Reshaping a nanobody against a Bacteroidota phosphohydrolase

Our target was a phosphohydrolase from Bacteroidota, with this sequence: MQTENLHTPRCIRTFTGQYVNVFQPDPETINIQDIAHHLSMQCRFGGALPEHYSVAQHSFHVSEMVDPKHRLAALLHDASEAYLVDVPSPVKKELRDYRHIEDGLMRVIAQKFGFQYPFVPEVHAADQQLLLQEWDCLMLGNWQNWKHTIMFCQPGNAKRWFLKQFESLTK

The binder was a nanobody of 117 residues, and it began like this: QVQLQESGGGLVQAGGSLRLSCAASGSSSRMGFVGWYRQAPGKQRELVAVIFEDVGNYADSVKGRFTISRDNAKNTVYLQMDSLRPEDTAVYYCNAKLREGAGQQYWGQGTQVTVSS

Let's look at the site. One part of it was a target helix and the turn after it, running from F60 and E64 to R71. The other was the target loop from K147 to I150, followed by a helix carrying N157, R160, W161, K164, Q165 and S168. The nanobody set CDR2 against that second helix and reached toward E64 and R71 with CDR3, while its F33, in CDR1, and its framework residues Y37 and L47 met target T149.

Residues are numbered straight along each chain, with no antibody scheme. Nobody measured binding here: every structure and every outcome was a computer prediction. At each step, a script made a few changes to the nanobody, always working from the best design so far.

The first step combined F52->I, N57->V, N95->T and G101->D, and predicted binding was far weaker. The variant had no reliable placement on the target, so we could only ask what had been given up. The ring of binder F52 had rested against target F60, W161, K164 and Q165, and isoleucine has no such flat face. Binder N57 had made a hydrogen bond to target N157, which a valine side chain cannot do. In CDR3, N95 had only grazed target T149, while the backbone of G101 had bonded to target R71. The blame could not be divided.

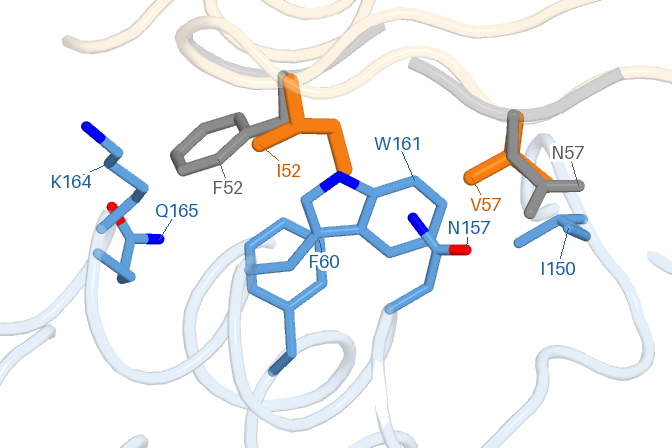
F52->I and N57->V are overlaid on the earlier design's pose near target F60, N157 and W161, with old side chains gray, new ones orange and target residues blue. Only one of the repeated predictions is pictured each time, with dashes for its possible hydrogen bonds; the text goes by what most predictions agree on, which may be fewer bonds.

Next came F52->E with D54->Y, both in CDR2. Computed binding went down sharply, and again the nanobody found no dependable position. Glutamate offered a charge where a ring had lain among largely nonpolar surfaces, and tyrosine could not reproduce the salt bridge from binder D54 to target K164. Either loss might have been costly.

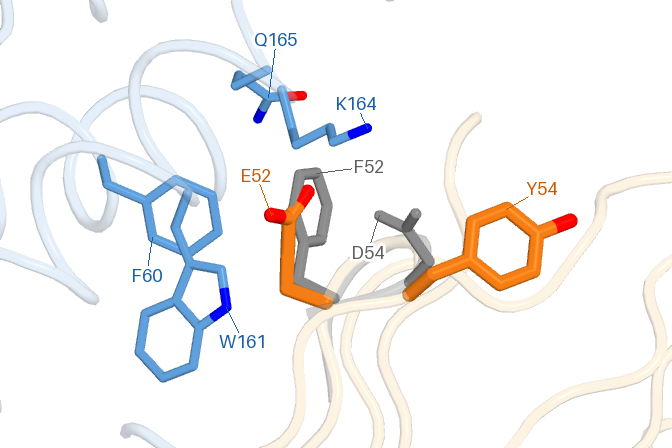
F52->E and D54->Y are superimposed on the earlier design's pose beside target F60, W161, K164 and Q165.

Step three made V55->I, G56->H, R99->V and G103->I, and it ranked far lower, with no trustworthy complex to inspect. Binder V55 had nestled against target R160, W161 and K164, and R99 had made hydrogen bonds to target R71, Q165 and S168. Notice the glycines, too. G56 had skimmed target N157, and G103 had bonded backbone to backbone with target E64. Glycine permits close approaches and unusual turns, so bulky replacements may have distorted these loops.

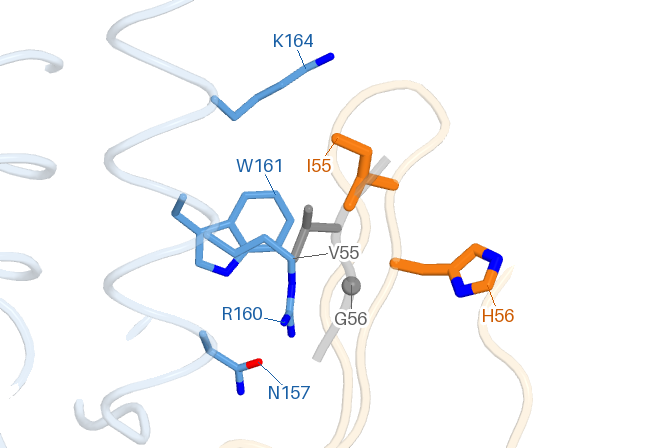
V55->I and G56->H are shown with target N157, R160, W161 and K164.

With V55->P and N95->S, predicted affinity was much lower, and the binding mode was uncertain. Besides its side-chain contacts, binder V55 had made a backbone hydrogen bond to target W161. Proline restricts the backbone and lacks an amide hydrogen, so it could well have upset that arrangement. It seemed the likelier cause, since N95 hardly reached the target, but neither change was tried alone.

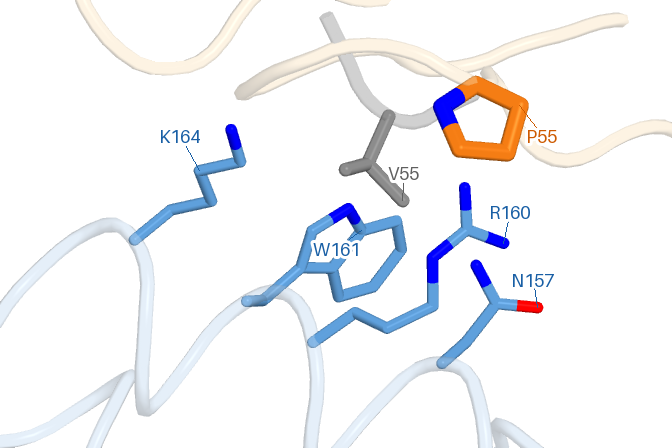
V55->P is laid onto the earlier design's pose next to target N157, R160, W161 and K164.

The fifth step tried R99->K and G103->E in CDR3. The pair was predicted to destabilize the complex severely, leaving no well-defined fit. Binder R99 had sat close to target R71, positive beside positive, and lysine kept that charge while offering fewer ways to make hydrogen bonds. Glutamate at binder position 103 put an acid where the backbone had met target E64, itself an acid. Repulsion or crowding was plausible.

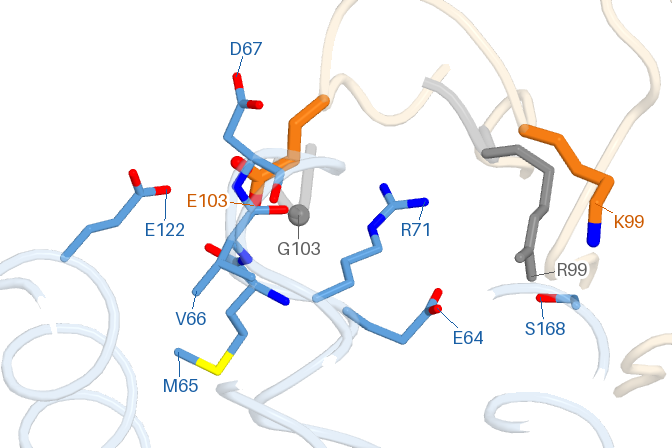
R99->K and G103->E appear with target E64, V66, D67, R71 and S168.

Then we had F52->Y and G101->N, which ranked far lower. This time there were contacts to compare. Binder Y52 kept the neighbors of the phenylalanine and added a hydrogen bond to target Q165, but binder R99 lost its own bond to that residue. N101 only brushed target R71, where the glycine backbone had bonded, and binder F33 lost touch with target E64. So the new hydrogen bond came with losses elsewhere, perhaps because the interface had shifted.

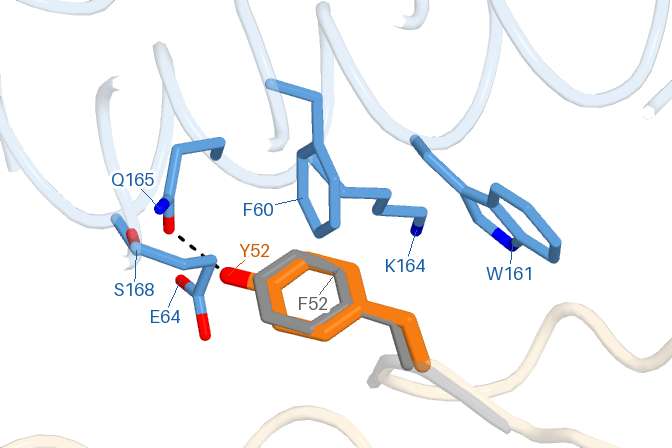
F52->Y is shown among target F60, W161, K164 and Q165.

Step seven paired N57->D with R99->M, and predicted affinity was higher. Binder D57 did what asparagine had done, bonding to target N157 and lying against N157 and W161. M99 kept the backbone bond to target R71 but gave up the bonds to Q165 and S168, and binder F33 again parted from target E64. How could that be a gain? One reading is that methionine, long but uncharged, relieved the repulsion with R71, although the aspartate may also have contributed. Both changes were carried forward.

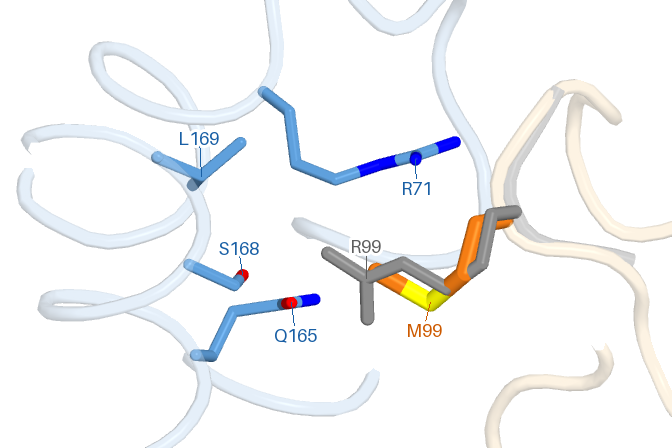
R99->M is drawn with target R71, Q165, S168 and L169.

On that new background came F33->T and A102->S, and computed binding went up. The smaller binder T33 let go of target F60, stayed against T149 and W161, and made a hydrogen bond to E64. A hydroxyl suits a carboxylate neighbor, which may have repaid the lost ring. In CDR3, S102 traded alanine's contact with target V66 for a bond to the backbone of D67. Meanwhile, binder D57 moved from target W161 to I150, and binder Y37 lost its hold on target T149. This became the best design so far, with the credit shared.

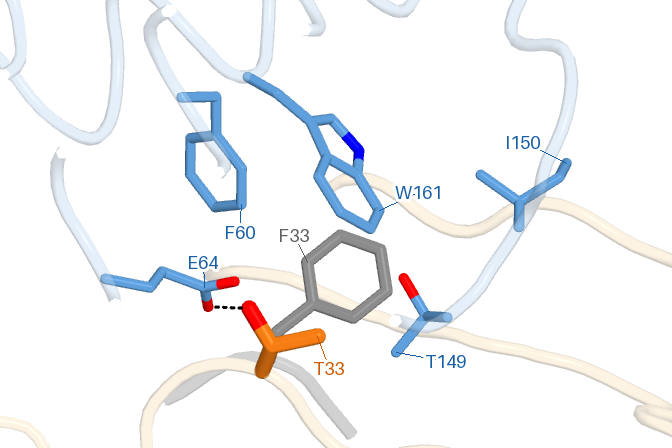
F33->T is shown with target F60, E64, T149 and W161.

The ninth step made T33->L, E53->D, M99->R and E100->R. Predicted binding was much weaker. Binder L33 regained target F60 but could not hydrogen bond to E64, and binder K97 lost its salt bridge to E64 as well. D53 added a salt bridge to target K164, though binder V55 slid from K164 toward N157. R99 recovered its bond to target S168, and position 100 still only grazed target P68. The weakened grip on E64 was a reasonable suspect, as was the added positive charge in the loop facing R71.

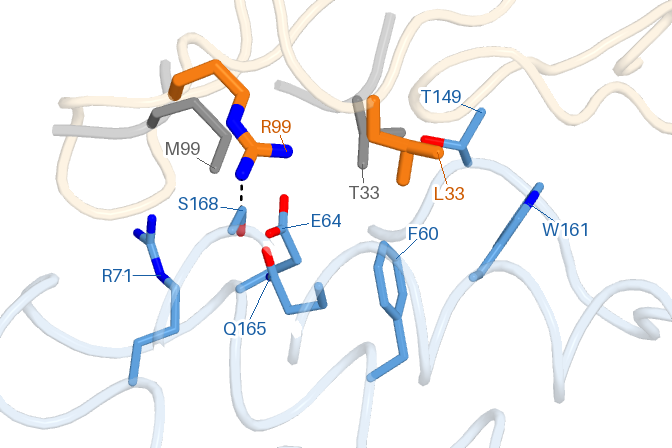
T33->L and M99->R appear with target F60, E64, R71, W161 and S168.

Step ten, K97->R with G101->Q, left predicted affinity about the same. Binder R97 kept the salt bridge to target E64 and also reached the backbone of K147, as arginine's broad, branched tip can. Q101 preserved the backbone bond to target R71. The extra bond brought no clear net benefit, and the best design so far stayed as it was.

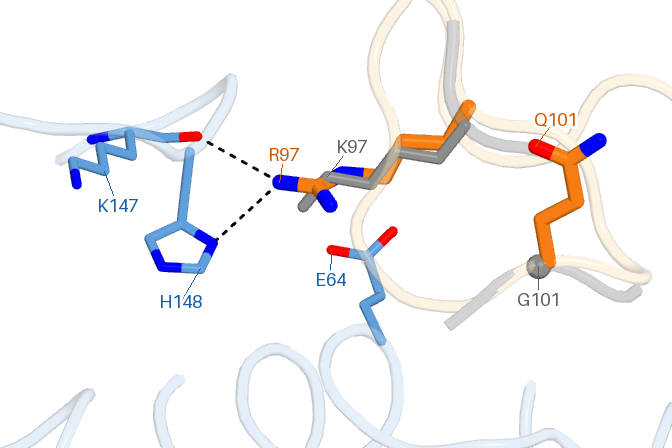
K97->R and G101->Q are shown in a close-up that includes target E64, K147 and H148.

What about K97->R with E100->D? Computed binding went down a long way. Binder R97 held target E64, K147 and now H148, and binder Y37 regained its bond to the backbone of target T149. But D100 lost even the faint contact with target P68, and the backbone bonds from binder M99 and G101 to target R71, and from G103 to target E64, all vanished. CDR3 had apparently lifted away, which would explain why a well-connected arginine was not enough.

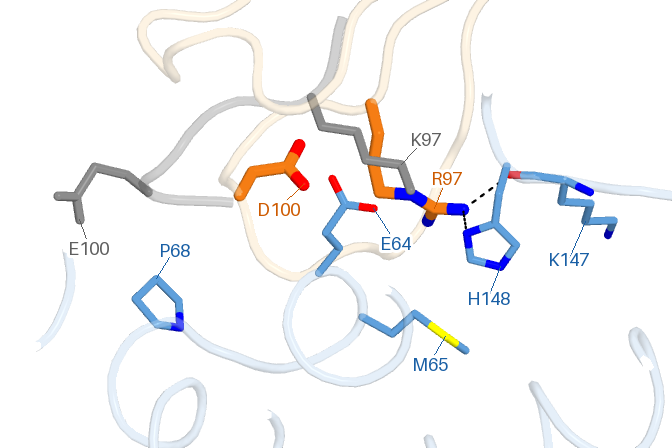
K97->R and E100->D are drawn with target E64, P68, K147 and H148.

Step twelve brought together K97->R, E100->D, G101->Q and S102->A, and the set was predicted to stabilize the complex. Binder R97 again linked target E64 to the backbone of K147. D100 stayed lightly against target P68, Q101 held target R71 through its backbone, and A102, the original residue, exchanged the bond to target D67 for contact with V66. Think about that: the same changes at 97 and 100 had just fared badly. Q101, A102 or both may have kept the loop seated, though the contacts did not fully explain the gain. All four changes were kept.

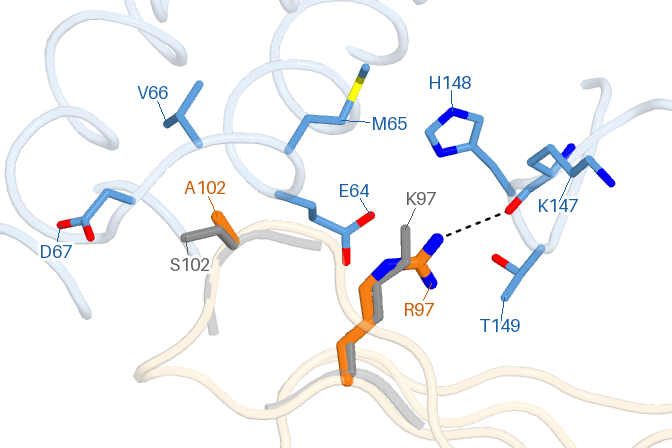
S102->A and K97->R are shown with target E64, V66, D67 and K147.

From there, F52->N and R97->D made predicted binding far weaker, and no convincing arrangement emerged. Asparagine at binder position 52 removed the ring from its seat by target F60 and W161. Aspartate at 97 reversed the charge facing target E64, presumably turning attraction into repulsion.

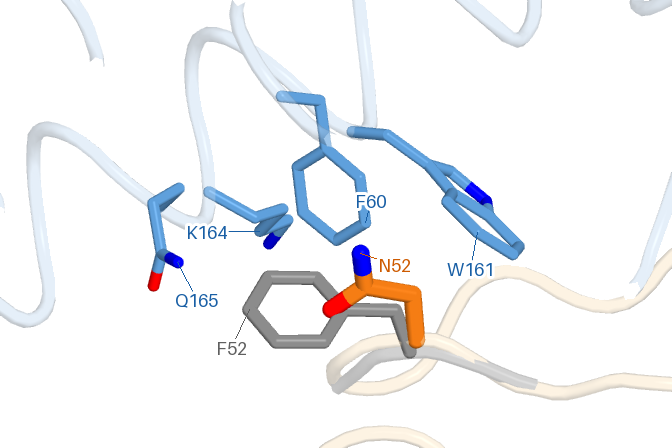
F52->N is overlaid on the earlier design's pose beside target F60, W161, K164 and Q165.

Step fourteen enlarged two side chains, with F52->W and D57->E, and it ranked much lower. Binder W52 still lay against target F60, W161 and Q165, but no longer K164, and binder T33 lost target W161. E57 kept target I150 and N157 while reaching on to C153 and the backbone of Q154. Binder Y37 and V50 also gained contacts with the target loop. Those additions did not predict the result, and the extra bulk may have disturbed the fit around W161.

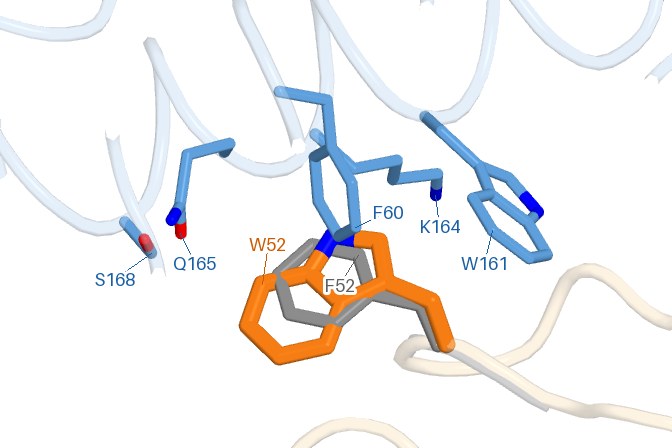
F52->W appears with target F60, W161, K164, Q165 and S168.

With V50->L and G56->S, both in CDR2, predicted affinity was lower. Binder L50 added target I150 to its contacts with T149 and W161, while binder D57 lost I150. By this stage the backbone of G56 had been bonding to target N157, but S56 merely grazed R160, and the backbone bond from binder V55 to target W161 disappeared too. The larger residues may have nudged CDR2 off the helix.

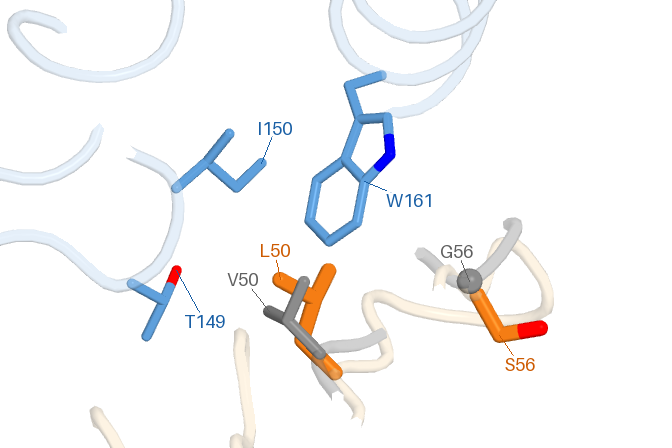
V50->L and G56->S are shown with target T149, I150 and W161.

That left the design from step twelve as the overall best, ranking far higher than the start. It carried F33->T, N57->D, K97->R, R99->M, E100->D and G101->Q, and its interface was predicted with confidence. Here is its sequence: QVQLQESGGGLVQAGGSLRLSCAASGSSSRMGTVGWYRQAPGKQRELVAVIFEDVGDYADSVKGRFTISRDNAKNTVYLQMDSLRPEDTAVYYCNARLMDQAGQQYWGQGTQVTVSS

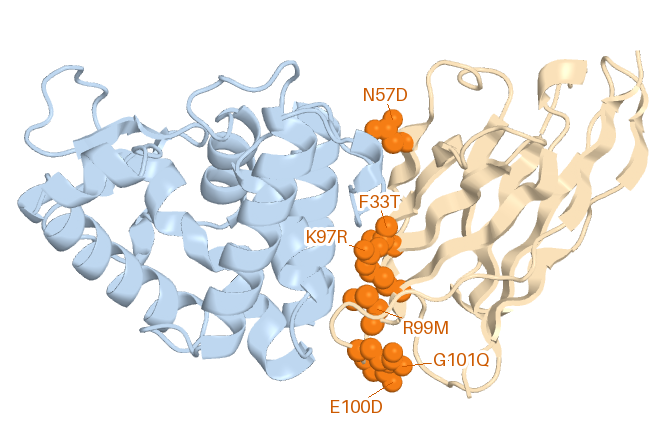
The whole final complex has the target in pale blue, the binder in pale orange and the side chains that differ from the start as orange spheres.

So what does this target want? Changes always came in groups, so these are patterns in the predictions. Around target W161, they favored phenylalanine at binder position 52, compact valines at 50 and 55, and glycine at 56, with D54 pairing with target K164 and D57 bonding to target N157. Every variant that replaced F52 ranked far lower, even with another ring. Framework L47 supplied a nonpolar partner for target T149 and I150.

At target E64, the predictions favored a small hydroxyl-bearing residue at binder position 33 and a positive one at 97. Near target R71, they favored uncharged methionine at 99, in a loop where D100, Q101 and A102 worked together and G103 stayed glycine. They argued against like charges facing E64 or R71, proline at 55 and extra bulk in CDR2. Above all, new side-chain contacts did not rescue variants that lost the backbone hydrogen bonds holding CDR2 and CDR3 to the target.